Editing a nanobody against a DUF1659 protein

A lone phenylalanine, on a strand near a helix of acidic and hydrophobic residues, is the landmark of this site. The target is a DUF1659 domain-containing protein from Eubacteriales, possibly just one domain of it, and the binder is a 121-residue nanobody. All structures and binding outcomes here are computed, not measured.

Target sequence: MPVVASAKDTVMVVTYQIGLTAQGSPKLSQHSFPNVKSTSSDQDVYDVAAALYGLQDYPLISVRRDNRVDLTQ

Starting nanobody: QWQLVESGGGLVQAGGSLRLSCTASGFTVSSHPMGWYRQTAGNEREWVAWILTNDYTIYADSVKGRFTISRDNAKNTVYLQMNSLKPEDTAVYYCAALVRGEGRSGPDIYWGQGTPVTVSS

A model of the two together, with the target as the first chain:
């Protein structure tokens, strides 16, 4: 039987700055939003992540999209 | 011309419920991420909930399990169902729509006028 790929979920991982280290480097934190539908657009994911931190004193560093897929026969 | 009009705010006792409505004109609520923010005097607006164009929902930790965002595309309206209200939920609640940024990276938020909610102890 051929292998079938089945999309499971997408995780949106947001990295943001929460301050500085004692040495003056950026101190980073992450927040993961699981169970994002695999059909969510990259634009929606980015725009919401930016808005979540846009009014806060937490500069947005990056947004990553982790797509999970099961491979079965 | 875009417009967002909130309604449904008011005074409610702790433990009570309210449903806020946000009716859009000039665009369709199904075409943009929509959300709710709230603001207390002297503080920045804080996000409460977002709903993506595919109906995925995201909540602030302080409201998870108590608040539900939803969308009725036929009425071009977004709702925030607020249950188990606490005095700390007292704020002006703003409807928000994400707008694609111009020339610069990053989106803008288009805001409603706000609807006040007071939760008495």
């Amino acid at each position: 039987m051929p292998v079938v790929a089945s999309a499971k979920d997408t995780v949106m991982v947001v990295t943001y700055q929460i301050g500085l280290t004692a040495q003056g480097s950026p101190k980073l934190s992450q927040h993961s939003f699981p169970n994002v539908k695999s059909t969510s657009s990259d634009q929606d994911v980015y725009d919401v992540a930016a808005a979540l931190y846009g009014l806060q004193d937490y500069p947005l560093i990056s947004v990553r999209r982790d797509n999970r897929v099961d491979l079965t026969q | 011309q875009w417009q967002l009009v909130e309604s449904g705010g008011g005074l409610v006792q702790a433990g009570g419920s309210l449903r806020l409505s946000c009716t859009a004109s000039g665009f369709t609520v199904s075409s943009h991420p929509m959300g709710w923010y709230r603001q207390t005097a002297g503080n920045e607006r804080e996000w409460v909930a977002w709903i993506l164009t595919n109906d995925y929902t995201i909540y602030a930790d302080s409201v998870k399990g108590r608040f539900t965002i939803s969308r009725d595309n036929a009425k071009n309206t977004v709702y925030l169902q607020m249950n188990s209200l606490k005095p700390e939920d007292t704020a002006v609640y703003y409807c928000a729509a994400l707008v694609r940024g111009e020339g610069r990276s990053g989106p803008d938020i288009y805001w409603g006028q706000g609807t006040p909610v007071t939760v008495s102890s």

Numbering runs sequentially along each chain, not by an antibody scheme. Each round edits the template, meaning the best binder so far.

Round 1 makes Leu98→Asp in CDR3, which is predicted to compromise binding. Neither version docks convincingly, so contacts cannot say why. The starting design remains the template.

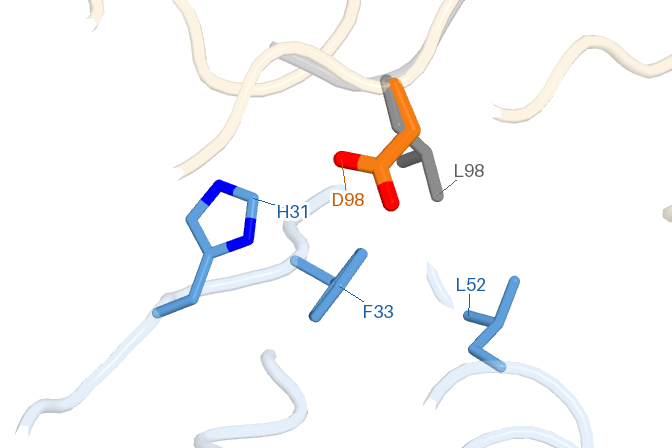
Leu98→Asp, with the old binder laid onto the new pose, shows the old side chain in gray, the new in orange, and target His31, Phe33 and Leu52 in blue. These views use one predicted model apiece and draw its polar contacts as dashes; the description keeps to bonds found in a majority of the models.

If Thr53→Asn is introduced into CDR2, binding is expected to weaken. Again there is no reliable placement to interpret, and threonine stays.

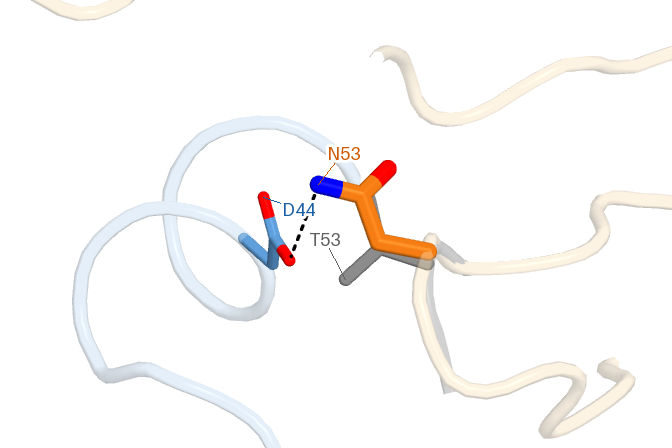
Thr53→Asn is shown with target Asp44.

For Tyr56→Phe, also in CDR2, the computed verdict is neutral. Removing the hydroxyl while keeping the ring leaves the binder just as unsettled, and the template is unchanged.

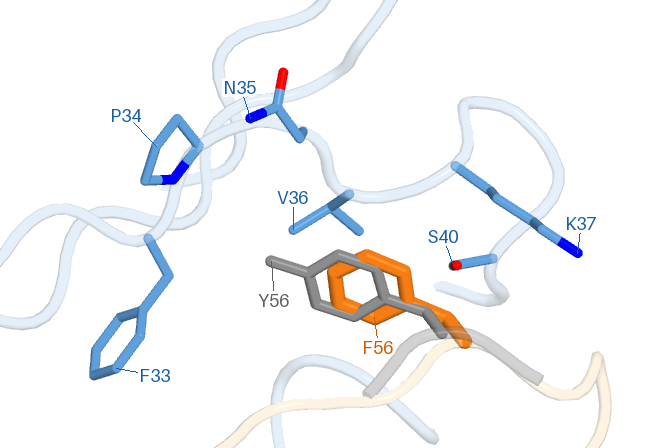
Tyr56→Phe is shown with target Phe33, Val36 and Lys37.

Round 4 makes Tyr56→Ser, which is predicted to boost binding greatly. The binder now settles into a defined position, with Ser56 lying against target Lys37 and hydrogen bonding to its backbone. Probably a small polar side chain can approach this target loop where either aromatic ring is too bulky. This becomes the template.

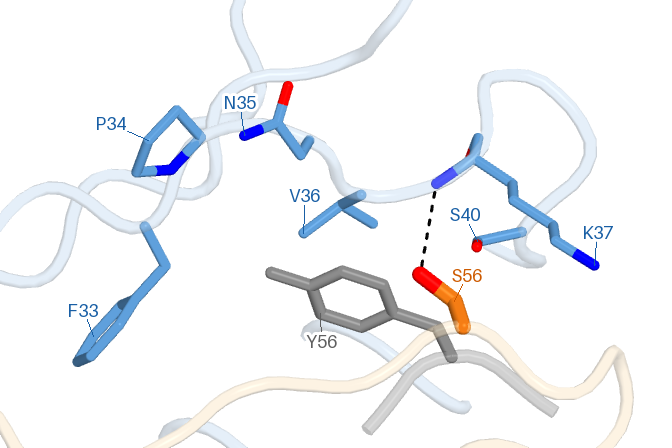
Tyr56→Ser is shown with target Val36, Lys37 and Ser40.

If Ile58→Leu/Arg100→Gln is introduced, binding is expected to weaken sharply. In the template, CDR2's Ile58 rests on target Phe33 and Leu52, while CDR3's Arg100 forms a salt bridge with target Asp47. The variant has no dependable placement and is dropped. Altered branching, lost charge or both could be responsible.

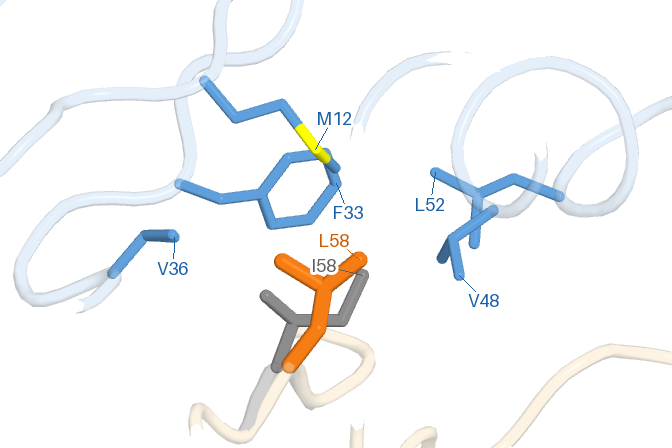
Ile58→Leu is overlaid on the template's pose near target Phe33, Val48 and Leu52.

For Ile58→Thr/Pro107→Gln, the computed verdict is strongly unfavorable. Threonine offers less hydrophobic surface to target Phe33 and Leu52, and glutamine replaces a rigid CDR3 proline that lay against target Asp47 and Ala50. Docking becomes uncertain, though neither edit can be blamed alone, and the template stands.

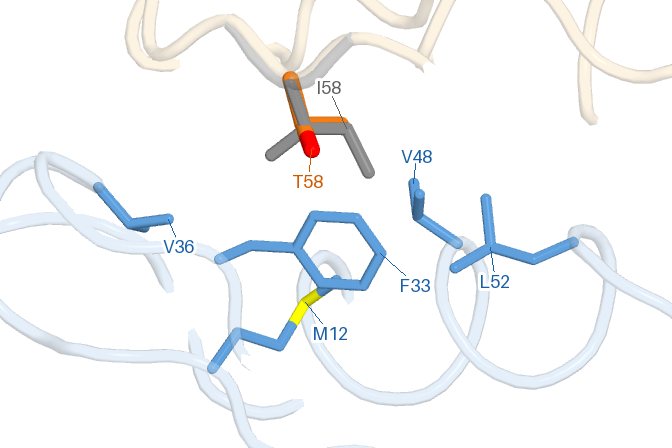
Ile58→Thr is overlaid on the template's pose near target Phe33, Val48 and Leu52.

Round 7 makes Leu52→His in CDR2, which is predicted to compromise binding badly. The binder's leucine sat against Asp44 and Val48 on the target helix, and with histidine no clear arrangement emerges. A flat, polar ring seems a poor partner for the valine, and leucine stays.

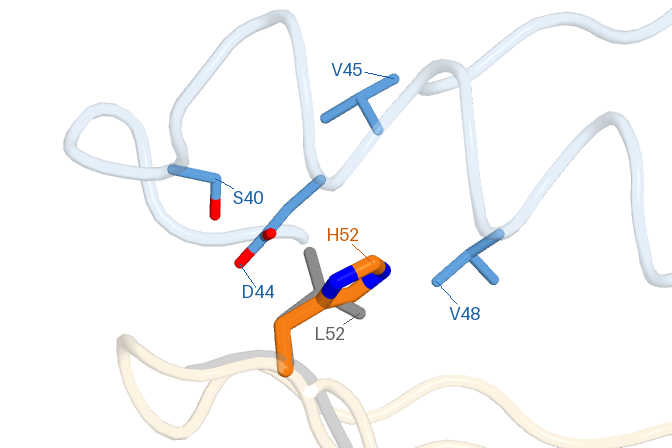
Leu52→His is superimposed on the template's pose beside target Asp44 and Val48.

If Leu52→Glu goes in instead, binding is again expected to fall steeply. The defined interface disappears, plausibly because a carboxylate both repels target Asp44 and covers target Val48 poorly. The edit is discarded.

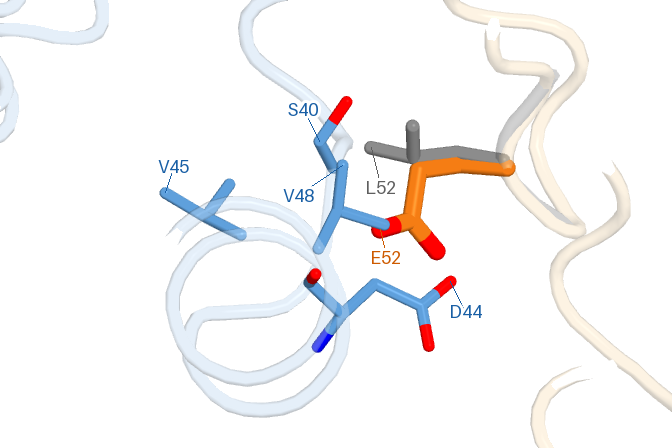
Leu52→Glu is superimposed on the template's pose beside target Asp44 and Val48.

For Leu52→His/Asn54→Tyr, the modelled verdict is strongly unfavorable. In the template, CDR2's Asn54 hydrogen bonds to target Thr39 and Ser40 and, through its backbone, to target Lys37. The variant cannot be placed reliably and is set aside. Since the histidine alone does that much, we learn little about the tyrosine.

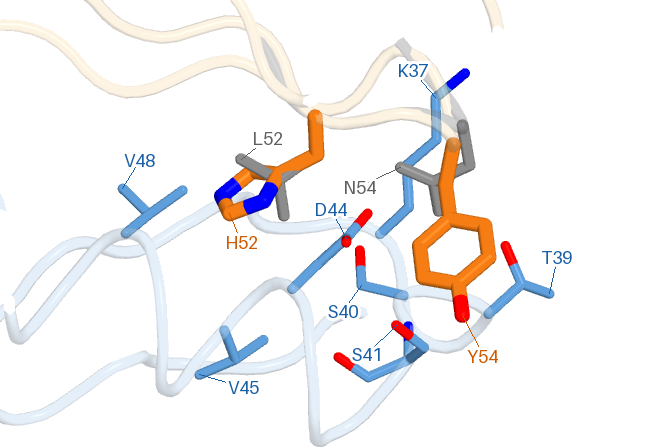
Leu52→His/Asn54→Tyr is overlaid on the template's pose near target Lys37, Thr39, Ser40, Asp44 and Val48.

Round 10 makes Tyr59→Trp/Ile109→Asn, which is predicted to compromise binding. CDR2's Tyr59 only grazes target Phe33, and tryptophan keeps no consistent contact. In CDR3, position 109 brushes target Ala51 before and after. Such marginal contacts hardly explain the loss, and neither edit is kept.

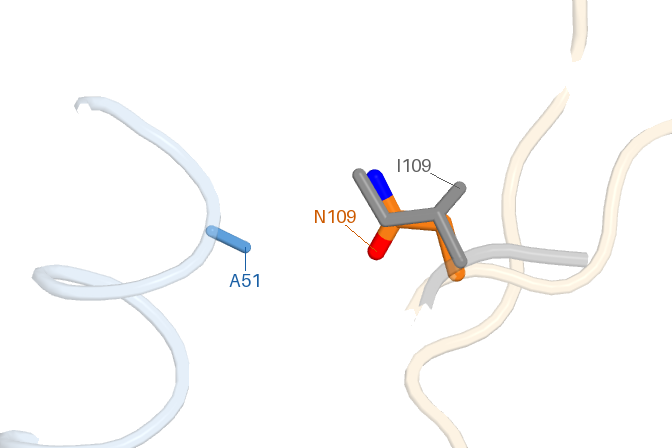
Ile109→Asn is shown with target Ala51.

If Ser105→Pro/Gly106→Ser is introduced into CDR3, binding is expected to improve. Neither position holds a lasting contact with the target, before or after. Adding a proline and removing a glycine may stiffen the loop in a useful shape, but that is inference, and their contributions cannot be separated. Both join the template.

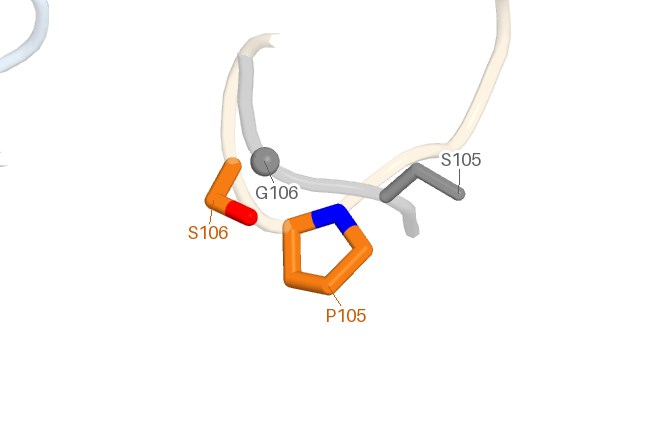
Ser105→Pro/Gly106→Ser is shown with no target residue near enough to draw.

For Asp55→Glu in CDR2, the computed verdict is neutral. Either acid just skims target Lys37, so the extra methylene seems to matter little, although the binder's Asn54 gains packing against that lysine. The template keeps aspartate.

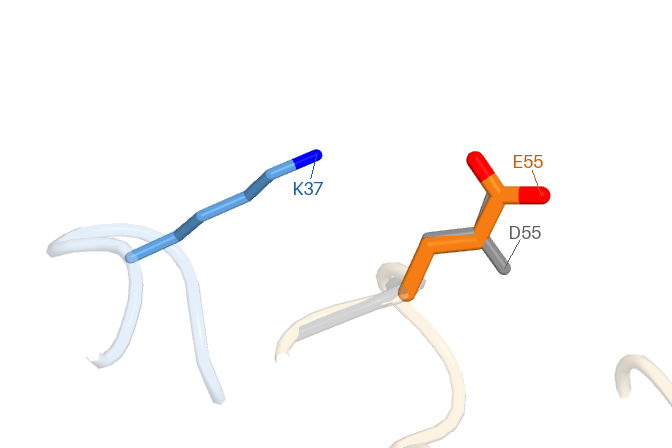
Asp55→Glu is shown with target Lys37.

Round 13 makes Arg100→Thr, which is predicted to compromise binding severely. Arginine lay along target Gln43 and paired with target Asp47, whereas the threonine variant has no trustworthy docking. This single edit suggests that reach and positive charge matter here, which would also fit the earlier pair containing glutamine at this position. Arginine stays.

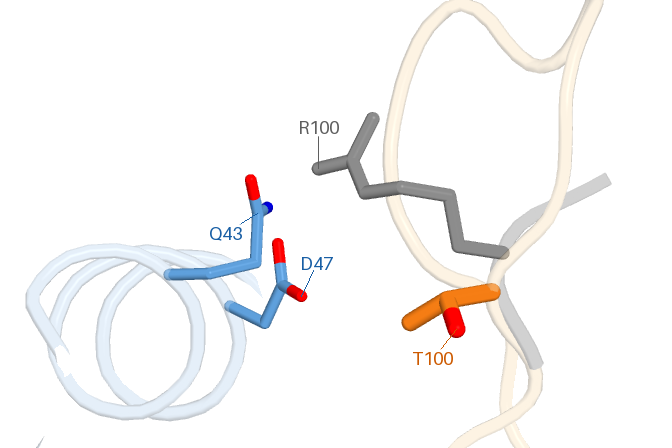
Arg100→Thr is shown with target Gln43 and Asp47.

If Pro33→Tyr/Leu52→Asn is introduced, binding is expected to weaken greatly. CDR1's Pro33 and CDR2's Leu52 both press on target Val48, and without them the binder finds no settled position. Tyrosine may crowd the helix, and asparagine may be too polar, like the other replacements for this leucine. The effects are confounded, and the pair is dropped.

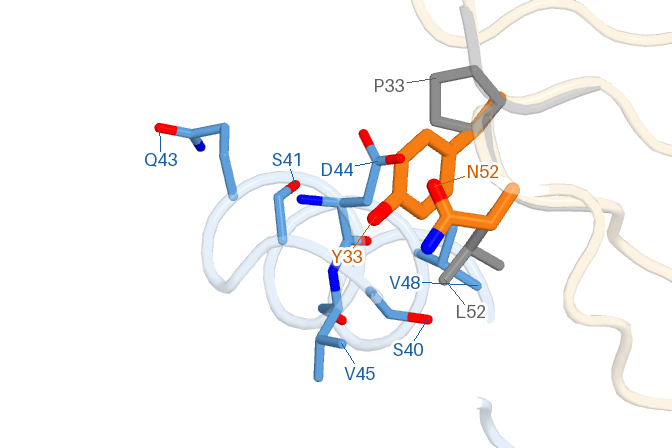
Pro33→Tyr/Leu52→Asn is overlaid on the template's pose near target Asp44 and Val48.

For Asn54→Asp, the modelled verdict is favorable. Asparagine hydrogen bonded to target Thr39 and Ser40. Aspartate keeps the Thr39 bond, bonds to the backbone of Ser40, uses its own backbone to bond to target Lys37, and nestles against all three. The binder's Ser56 loses a hydrogen bond to target Ser40, apparently an affordable price. A carboxylate probably suits this loop's hydrogen bond donors and nearby lysine. The edit is carried forward.

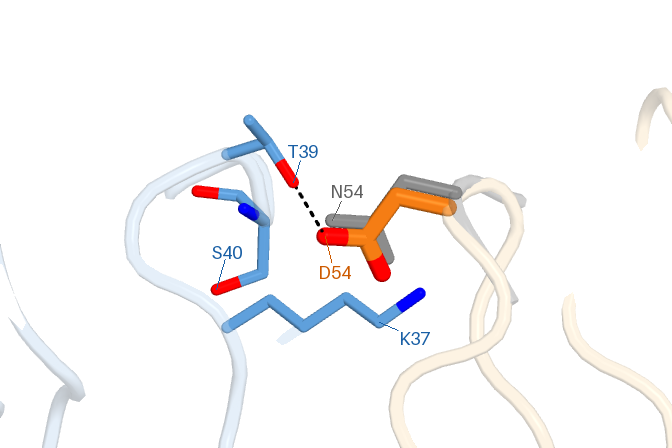
Asn54→Asp is shown with target Lys37, Thr39 and Ser40.

Round 16 makes Ser56→Arg/Tyr59→Thr, which is predicted to compromise binding heavily. Ser56 touched target Val36 and bonded to the backbone of target Lys37, while Tyr59 only just reached target Phe33. The variant no longer docks clearly and is not kept. Renewed bulk at 56 would fit the tyrosine and phenylalanine results, but the edit at 59 may contribute.

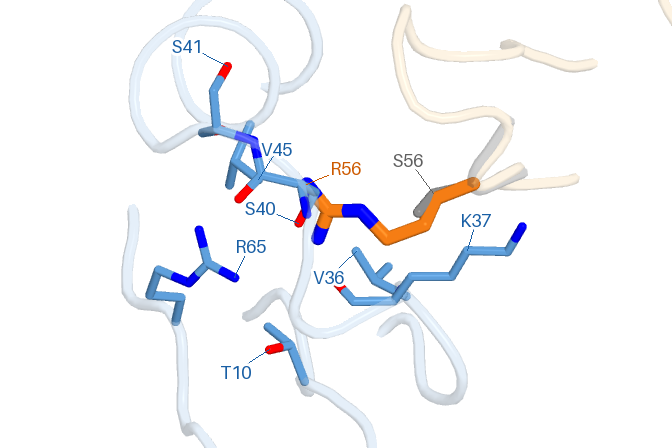
Ser56→Arg is overlaid on the template's pose near target Val36, Lys37 and Ser40.

The best design overall carries Asn54→Asp/Tyr56→Ser/Ser105→Pro/Gly106→Ser. Its predicted binding is far better than the starting design's, though the interface is modelled with only moderate confidence.

Final sequence: QWQLVESGGGLVQAGGSLRLSCTASGFTVSSHPMGWYRQTAGNEREWVAWILTDDSTIYADSVKGRFTISRDNAKNTVYLQMNSLKPEDTAVYYCAALVRGEGRPSPDIYWGQGTPVTVSS

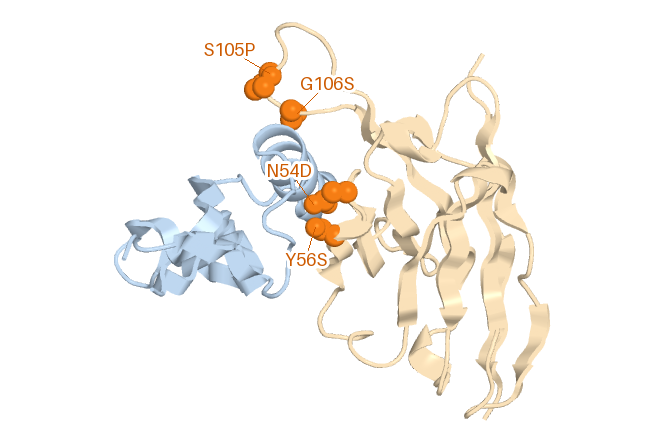
The final complex shows the target in pale blue and the binder in pale orange, with side chains that differ from the start as orange spheres.

Against the target loop from Val36 to Ser40, the predictions favor short hydrogen-bonding side chains: serine at binder position 56 and aspartate at 54. Along the helix, they favor leucine at binder position 52 against target Val48, and arginine at 100 opposite target Asp47. The binder's Ile58 covers target Phe33, Val48 and Leu52 and looks worth keeping, though it was only changed in pairs. Proline and serine at binder positions 105 and 106 are favored together, despite making no steady contact.

The final model also places the binder's Thr53 in hydrogen bonds with target Asp44, its Pro33, Trp50 and Leu98 around target Val48, and its Pro107 against target Asp47. Framework aromatics, never edited here, extend the interface: Trp47 meets target Phe33, Leu52 and Tyr53, while the binder's Tyr37 and Trp111 meet target Leu55. In the binder, the predictions argue against bulk at 56, polar or charged residues at 52, asparagine at 53, aspartate at 98, and a shorter, uncharged side chain at 100.